# Shaping an antibody interface against ThiS

The target is ThiS, a thiamine biosynthesis protein from Aliidiomarina, and the binder is an antibody Fv.

Target sequence: MFIYINQHAIACGSDDTLAKVIRAYCDDHQLHFDEVAVAHNDSLMPRSQWAHQRVVAEQRFSLFSAVAGG

Starting design: VH: QVQLVQSGGGVVQPGRSLKLSCLASGYSISKAIMNWVKQRPGRGLEWIGRILSSDGRTHYNQDFKDRFTISRDKSKNTLYLQMNSLRPEDTAVYYCARLEDLSFEDWGQGTLVTVSS VL: DIQMTQSPSTLSASVGDRVTITCKASENDIFFLSWYQQKPGKAPKLLIYGAKNLQTGVPSRFSGSGSGTDFTLTISSLQPDDFATYYCGQAGIESFTFGQGTKVEVK

Predicted starting complex, target first:
């Protein structure tokens, strides 16, 4: 199934957590997992919940970084 | 529960140095973005800088970059602020704080530094 | 650097009043704004994160709104515990900026 982070489609499994998908996205885009924040639609997703929340097909997330690369 | 306990403040003469400590419990600071915030008496909050989790990168407010250094000791789970060449305008309460989800979720109790001749 | 300007600087109000504090950013690049409450001799306390999300343990009379450069903190019915100084704050790229503060005091 697919979910979306900042317009990028991400292939994922039905048992994948939000934390796993965010970590994979960060690795692919040379971002640090510890430095990002994530919103679902207009609602910020608290980091404390990422490991406990499973992704649902077609979900769209916005990912923000407080640190610019380079 | 997450706690930040500060120490190391006091009264010092101009030109001297001081190192503040901020001990974390309930989580590892090595995975956190830790910050220092200054508040002069009767004034607002002023961000000093931050240190990023695993790689130790620091970012500073330009006003503090020359004299202040942020560091951490992972084995002691402690954040530090080294303040050099202290001046009377450095008299303030200094807070440590953890940045999470673009917000300061956790704060230390504050440490008073008084710089007087 | 992003500058945050709060209005008003001081506000006199009575218990039961609706209180509105605004925060304006100098740039249109706005992630999520946070709001903090500070009482004398105490550390700031996070009230609102992500512009509109109430932090755990914060009374529901507090709310946040806004987007872009203009943000608002509202206290729907002021209580005695709400006399304090309020700050907005925003994480920027390699930075963080606070507003100058708004003191809410007894009229």
């Amino acid at each position: 199934m697919f979910i979306y982070i900042n317009q990028h489609a991400i292939a994922c499994g039905s048992d994948d957590t939000l934390a796993k998908v965010i970590r994979a996205y960060c690795d692919d885009h040379q971002l640090h997992f510890d430095e990002v924040a994530v919103a679902h639609n207009d609602s910020l997703m608290p980091r404390s919940q990422w490991a406990h929340q499973r992704v649902v097909a077609e979900q769209r997330f916005s990912l923000f970084s407080a640190v610019a690369g380079g | 529960q997450v706690q930040l306990v500060q120490s190391g403040g006091g009264v010092v003469q101009p030109g001297r140095s001081l190192k503040l400590s901020c001990l974390a419990s309930g989580y590892s600071i090595s995975k956190a973005i830790m910050n220092w915030v200054k508040q002069r008496p009767g004034r607002g909050l002023e961000w000093i800088g931050r240190i990023l989790s695993s790689d130790g990168r620091t970012h500073y407010n330009q006003d503090f970059k020359d004299r202040f250094t942020i560091s951490r000791d992972k084995s002691k789970n402690t954040l530090y602020l080294q303040m050099n060449s202290l001046r009377p305008e450095d008299t303030a309460v200094y807070y440590c704080a953890r940045l999470e989800d673009l917000s300061f979720e956790d704060w230390g109790q504050g440490t008073l530094v008084t710089v007087s001749s | 650097d992003i500058q945050m300007t709060q209005s008003p600087s001081t506000l006199s109000a009575s218990v039961g009043d609706r209180v509105t504090i605004t925060c304006k950013a100098s740039e249109n690049d706005i992630f999520f704004l946070s709001w903090y409450q500070q009482k004398p001799g105490k550390a700031p306390k996070l009230l609102i994160y992500g512009a509109k999300n109430l932090q755990t343990g914060v009374p529901s009379r507090f709310s946040g709104s806004g987007s872009g450069t203009d943000f608002t903190l509202t206290i729907s019915s002021l209580q005695p515990d709400d006399f304090a100084t309020y700050y907005c704050g925003q994480a920027g790229i390699e930075s963080f900026t606070f507003g100058q503060g708004t003191k809410v005091e007894v009229k």

The site centres on target strand residues Ala37, Ala39 and Phe64. Around them, loops supply Glu35, Leu44, Pro46 and the stretch from Ala66 to Ala68, while a helix supplies Arg47. Initially, the heavy chain (HC) covers Glu35, Ala37 and Arg47, the light chain (LC) covers Ala39, Phe64 and Ala68, and both meet Leu44 and Pro46.

Everything said here about binding, structures and outcomes alike, is computed rather than measured. Binder residues carry HC or LC, and numbering is sequential along each chain. Each variant is made from, and compared with, the best design so far, called the template.

## The hydrophobic centre and its rim

Q: What happens with arginine in place of HC Leu102, in CDR-H3, and leucine in place of LC Ile93, in CDR-L3?

A: The variant is predicted to bind worse. The original side chains rest on target Ala37 and Ala68, respectively, and the variant cannot be placed reliably. A charge may suit the nonpolar surface at Ala37 poorly, but either replacement could be responsible.

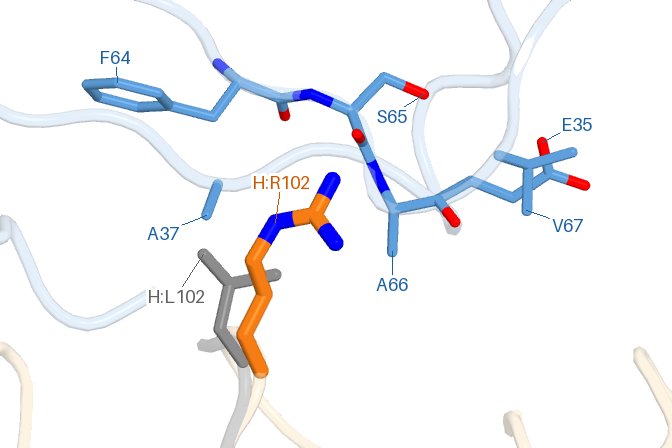
Arginine (orange) in place of HC Leu102 (gray) is laid onto the template's pose near target Ala37, Phe64 and Ala66 (blue). Here and below, any dashes link polar atoms that lie close in one sampled model; a bond that most other predictions lack is treated as absent in the text.

Q: How does leucine fare in place of LC Phe32, in CDR-L1?

A: Predicted binding is about the same, and the template stays. The ring touches target Ala39, Leu44 and Phe64, whereas leucine reaches only Leu44. The ring's extra coverage therefore seems dispensable.

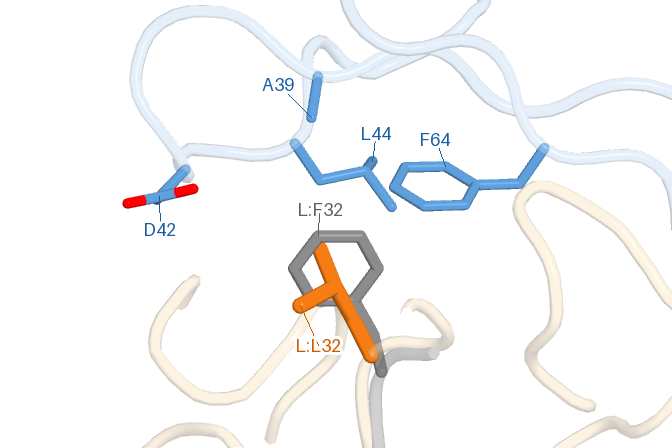
Leucine in place of LC Phe32 appears with target Ala39, Leu44 and Phe64.

Q: What about isoleucine in place of HC Leu102, with leucine in place of LC Phe31 in CDR-L1?

A: This pair underperforms in silico. In the template, these positions meet target Ala37 and Phe64, respectively. Both stay hydrophobic, so shape may matter, but no dependable pose shows how.

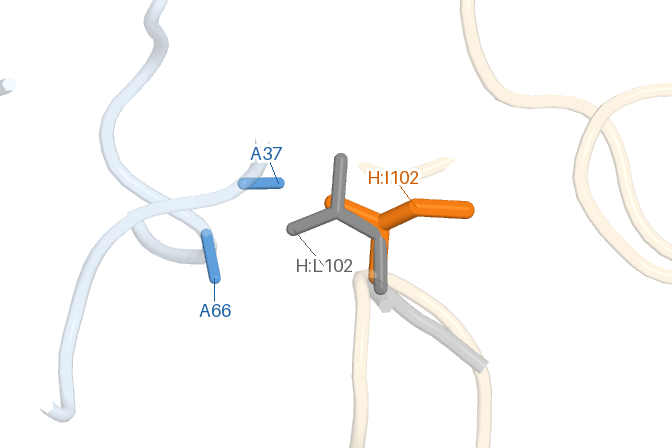
Isoleucine in place of HC Leu102 is shown with target Ala37 and Ala66.

Q: What does phenylalanine do in place of HC Ile33, in CDR-H1?

A: It is predicted to impair binding. Isoleucine lies against target Glu35. A rigid ring may fit that space badly, although its own contacts are uncertain.

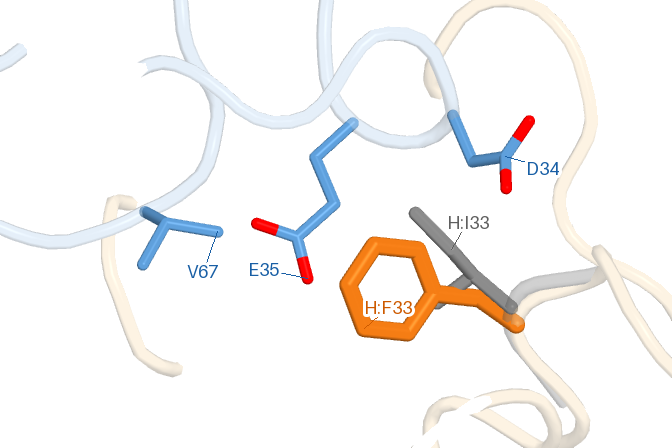
Phenylalanine in place of HC Ile33 appears with target Asp34, Glu35 and Val67.

Q: What follows from threonine in place of HC Lys31, in CDR-H1, and phenylalanine in place of HC Leu102?

A: The variant is a better predicted binder and becomes the template. HC position 31 only grazes target Asp34, before and after. Where leucine meets Ala37 alone, the ring spreads across target Val36, Ala37, Phe64, Ser65 and Ala66. Meanwhile, target Glu35 gains hydrogen bonds from HC Ser53, loses its salt bridge to HC Arg57 and escapes the like charge of HC Asp55. Broader packing is a plausible cause, though neither replacement is tested alone.

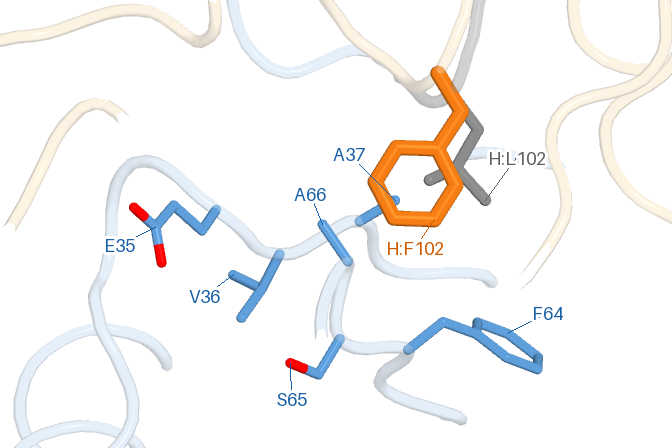
Phenylalanine in place of HC Leu102 is shown with target Val36, Ala37, Phe64, Ser65 and Ala66.

Q: And lysine in place of LC Ile30, in CDR-L1?

A: This is predicted to improve binding and is carried forward. Isoleucine has no consistent partner, whereas lysine forms a salt bridge with target Asp42, apparently putting an idle position to use. LC Phe31 gains packing on target Ser43 and Leu44, while LC Phe32 leaves Ala37 and Leu44, and LC Glu94 loses its backbone hydrogen bond to Ala66.

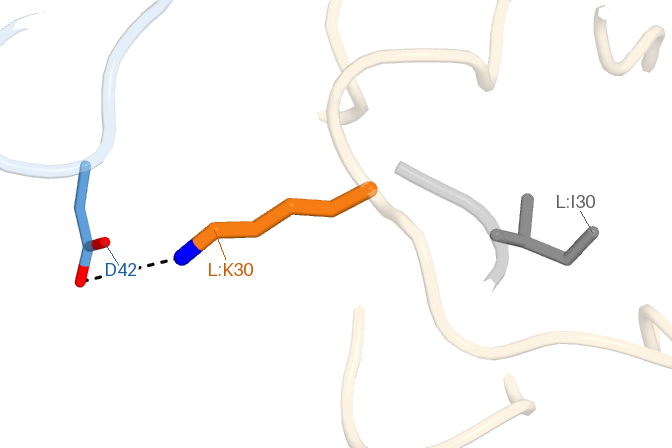
Lysine in place of LC Ile30 appears with target Asp42, with the old binder laid onto the new pose.

## The target's Glu35 loop and C-terminal tail

Q: What happens with aspartate in place of HC Ser54, in CDR-H2, and glutamine in place of LC Glu94, in CDR-L3?

A: The variant is predicted to bind far worse. Serine touches target His32 and hydrogen-bonds to Glu35, while aspartate pairs with target Arg23 in a shifted pose. Glutamine gives up glutamate's hydrogen bond to the target's Ala68 backbone and merely brushes Glu35. The new salt bridges, including one from HC Arg50 to Glu35, apparently cannot compensate for the disrupted arrangement.

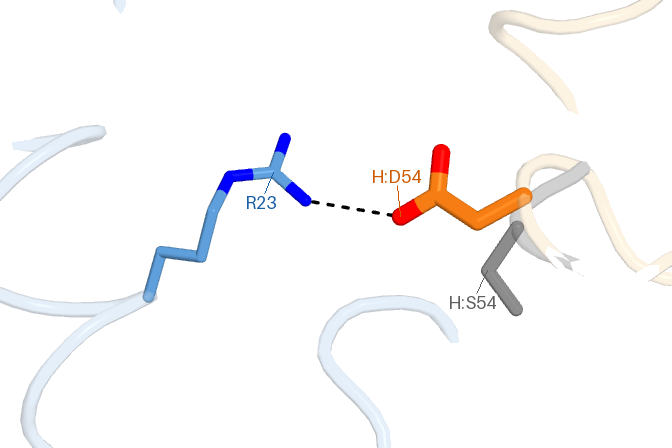
Aspartate in place of HC Ser54 appears with target Arg23, with the old binder laid onto the new pose.

Q: How does arginine fare in place of LC Glu94?

A: It makes a poorer predicted binder. The hydrogen bond to the target's Ala68 backbone gives way to glancing contacts with Ala66, Val67, Ala68 and Gly70. A carboxylate can accept a hydrogen bond from a backbone amide and arginine's side chain cannot, which may explain the loss.

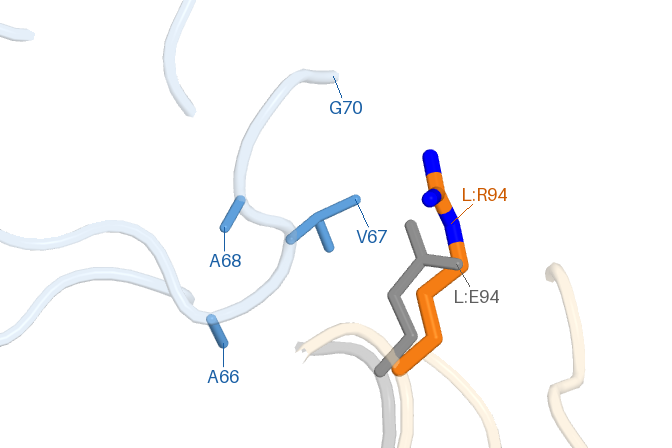
Arginine in place of LC Glu94 is shown with target Ala66, Val67, Ala68 and Gly70.

Q: What about arginine in place of HC Leu52, in CDR-H2?

A: It underperforms badly in silico. Leucine sits against target Glu35 and Val67. Arginine reaches His32 and forms a salt bridge with Glu35, but leaves Val67. HC Ser53 also loses its hydrogen bonds to Glu35, and HC Ser54 its contact with His32. The charge pair seems to displace more valuable interactions.

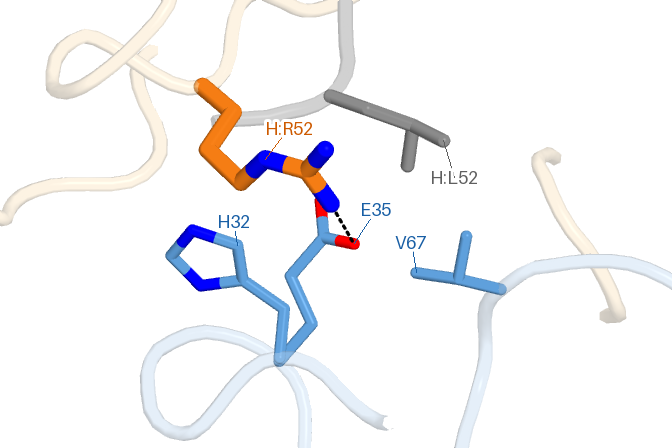
Arginine in place of HC Leu52 appears with target His32, Glu35 and Val67.

Q: What does aspartate do in place of LC Glu94?

A: Predicted binding hardly changes, so glutamate stays. The shorter acid keeps the hydrogen bond to target Ala68 and adds a backbone one to Ala66. Either acid appears to serve.

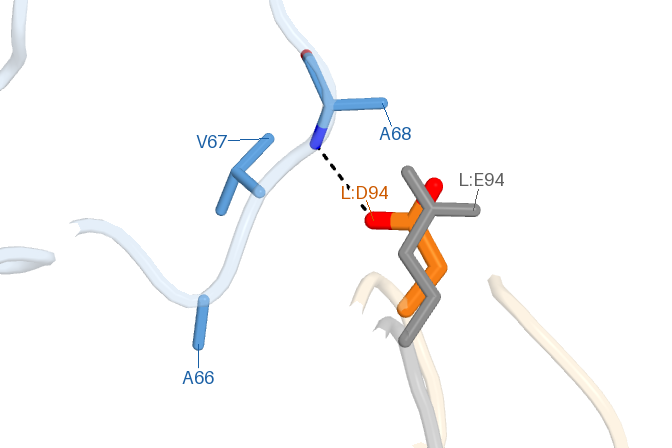
Aspartate in place of LC Glu94 is shown with target Ala66, Val67 and Ala68.

## The target backbone at Arg47 and Ala66

Q: What follows from tyrosine in place of HC Asp101, in CDR-H3, with glutamine in place of LC Glu94?

A: Together they are predicted to impair binding severely. Aspartate touches target Pro46 and hydrogen-bonds to the Arg47 backbone, while glutamate bonds to that of Ala68. Removing both acids may loosen these anchors, but no trustworthy pose confirms it.

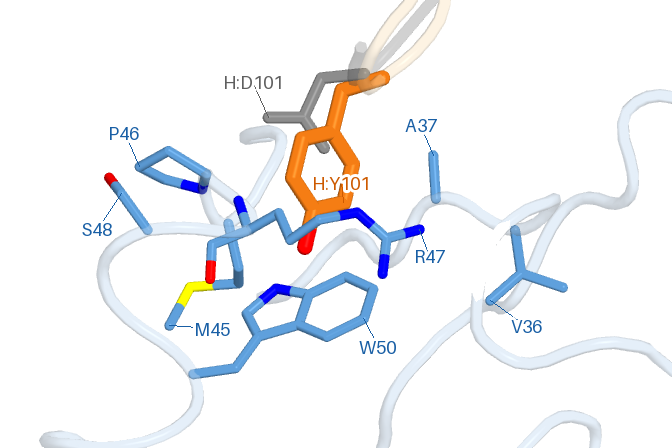
Tyrosine in place of HC Asp101 is laid onto the template's pose near target Pro46, Arg47 and Ser48.

Q: And tyrosine in place of HC Arg50, with alanine in place of HC Ser54, both in CDR-H2?

A: This is a far poorer predicted binder. In the template, arginine hydrogen-bonds to the target's Ala66 backbone and serine to Glu35. Alanine lacks the hydroxyl, and tyrosine differs from arginine in reach and charge. Either could matter, since the variant's placement is unresolved.

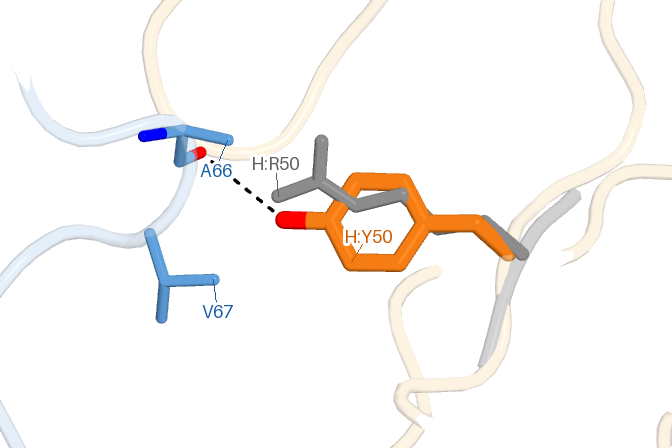
Tyrosine in place of HC Arg50 appears with target Ala66 and Val67.

Q: How does glutamate fare in place of HC Asp101?

A: The variant is predicted to bind far worse. Glutamate keeps the hydrogen bond to the target's Arg47 backbone and adds packing and a salt bridge with that residue, but leaves Pro46. Packing is also lost between HC Phe102 and target Phe64, HC Glu100 and Arg47, and HC Leu52 and Glu35. One extra methylene seems enough to unsettle the surrounding fit.

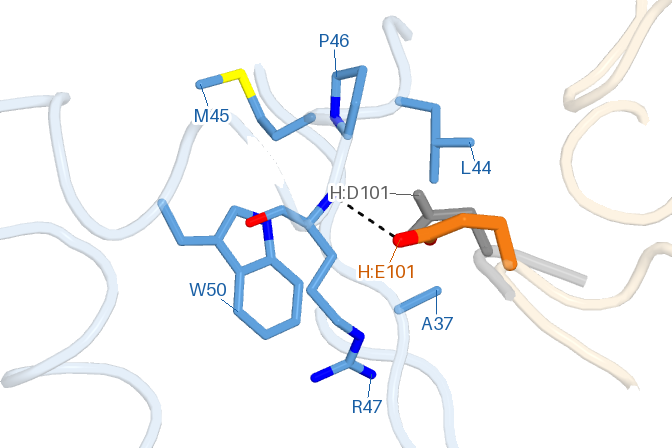
Glutamate in place of HC Asp101 is shown with target Leu44, Pro46 and Arg47.

## The light-chain face

Q: What happens with threonine in place of HC Ser53, in CDR-H2, and tyrosine in place of LC Gly50, in CDR-L2?

A: The pair underperforms in silico. Glycine scarcely reaches target Leu44, while tyrosine covers Ala39, Ser43 and Leu44. However, HC positions 53 and 54 both lose their hydrogen bonds to target Glu35, which again lies by HC Arg57 and HC Asp55. That disruption may outweigh the added packing.

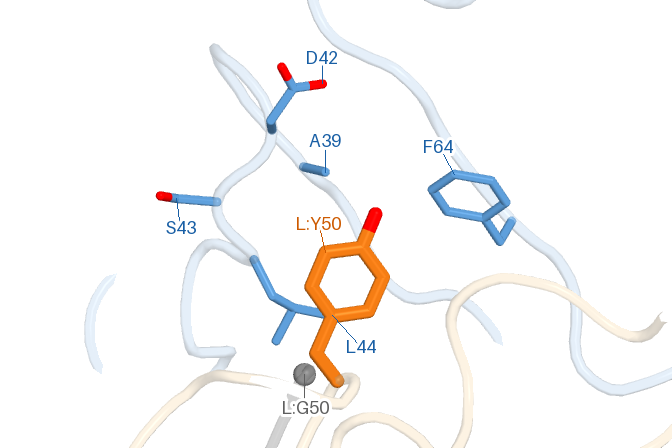
Tyrosine in place of LC Gly50 appears with target Ala39, Ser43 and Leu44.

Q: What about arginine in place of LC Phe32, with serine in place of LC Ile93?

A: This variant outperforms the template in silico and succeeds it. Arginine trades packing on target Phe64 for a hydrogen bond to the Ser65 backbone, and serine, like isoleucine, rests on Ala68. LC Asn53 takes over a hydrogen bond to target Ser43 from LC Lys52, while LC Glu94 loses its bond to Ala68. The new backbone contact may help, but the two replacements cannot be separated.

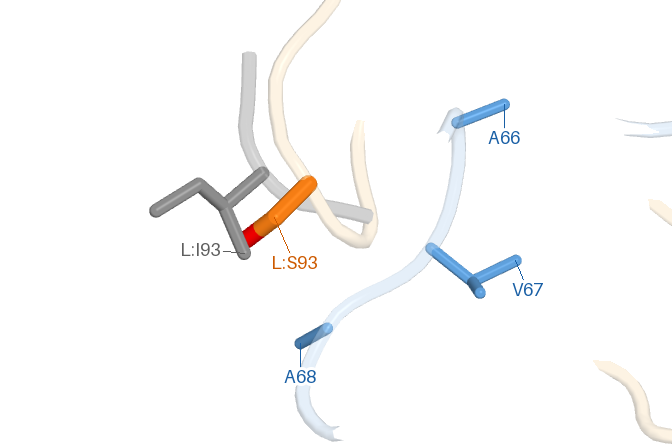
Serine in place of LC Ile93 is shown with target Ala66, Val67 and Ala68.

## The CDR-H1 edge

Q: What does serine do in place of HC Ala32?

A: Predicted binding is essentially unchanged, and alanine stays. Neither side chain keeps contact with the target. HC Glu100 switches from packing against target Arg47 to a salt bridge with it, without evident benefit.

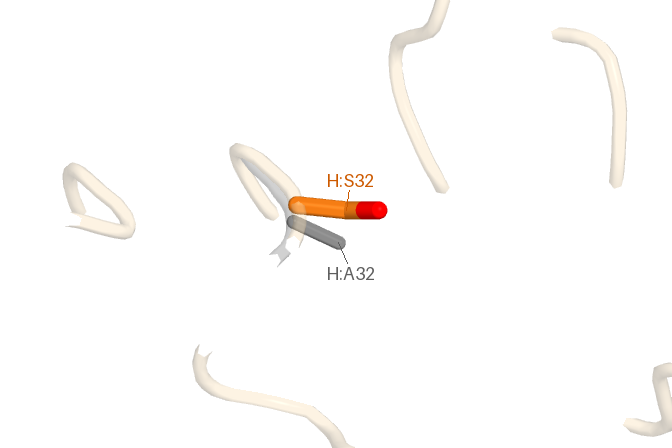
Serine in place of HC Ala32 appears with no target residue close enough to draw.

Q: And valine in place of HC Ile33?

A: It is predicted to impair binding. The shorter side chain meets target Val67 instead of Glu35, and HC Phe102 loses contact with Ser65. Since phenylalanine also underperforms here, this space seems matched to isoleucine's size.

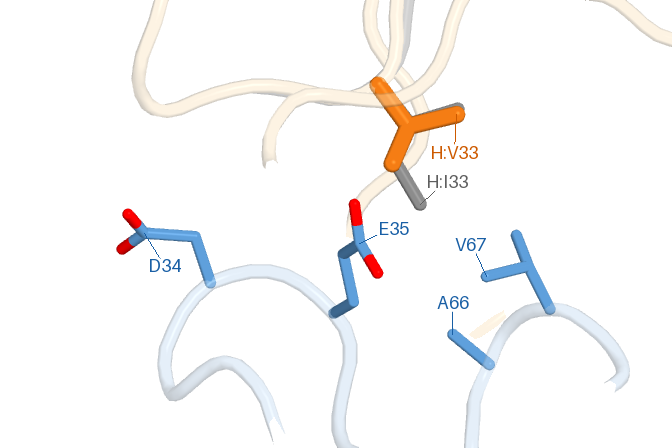
Valine in place of HC Ile33 is shown with target Asp34, Glu35 and Val67.

## The whole interface

The best design carries HC Thr31 and Phe102, with LC Lys30, Arg32 and Ser93. It is predicted to bind far better than the starting design, with moderate confidence in the modelled interface.

Final design: VH: QVQLVQSGGGVVQPGRSLKLSCLASGYSISTAIMNWVKQRPGRGLEWIGRILSSDGRTHYNQDFKDRFTISRDKSKNTLYLQMNSLRPEDTAVYYCARLEDFSFEDWGQGTLVTVSS VL: DIQMTQSPSTLSASVGDRVTITCKASENDKFRLSWYQQKPGKAPKLLIYGAKNLQTGVPSRFSGSGSGTDFTLTISSLQPDDFATYYCGQAGSESFTFGQGTKVEVK

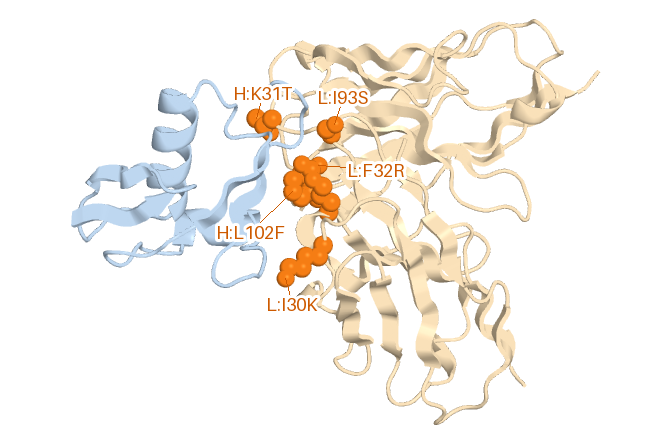
The final complex shows the target in pale blue, the binder in pale orange and the side chains that differ from the start as orange spheres.

At the centre, the predictions favor aromatic cover: HC Phe102 over target Ala37 and Phe64, with LC Phe31 and LC Tyr49 around Leu44. On the light-chain side, they favor a positive charge at LC position 30, facing target Asp42, and the polar pair of LC Arg32 and LC Ser93. The evidence for that pair, as for HC Phe102, comes from combined replacements.

Around target Glu35, they favor the small hydroxyl side chains of HC Ser53 and HC Ser54, flanked by the medium-sized hydrophobic HC Ile33 and HC Leu52. The target's exposed backbone appears to suit a short acid at HC position 101, a donor such as HC Arg50, and either acid at LC position 94.

They argue against resizing HC Ile33, lengthening HC Asp101, reversing the charge of LC Glu94 or disturbing the CDR-H2 serines. A new salt bridge looks useful from a previously idle position, but unfavorable where it displaces the close fit around target Glu35 or Arg47.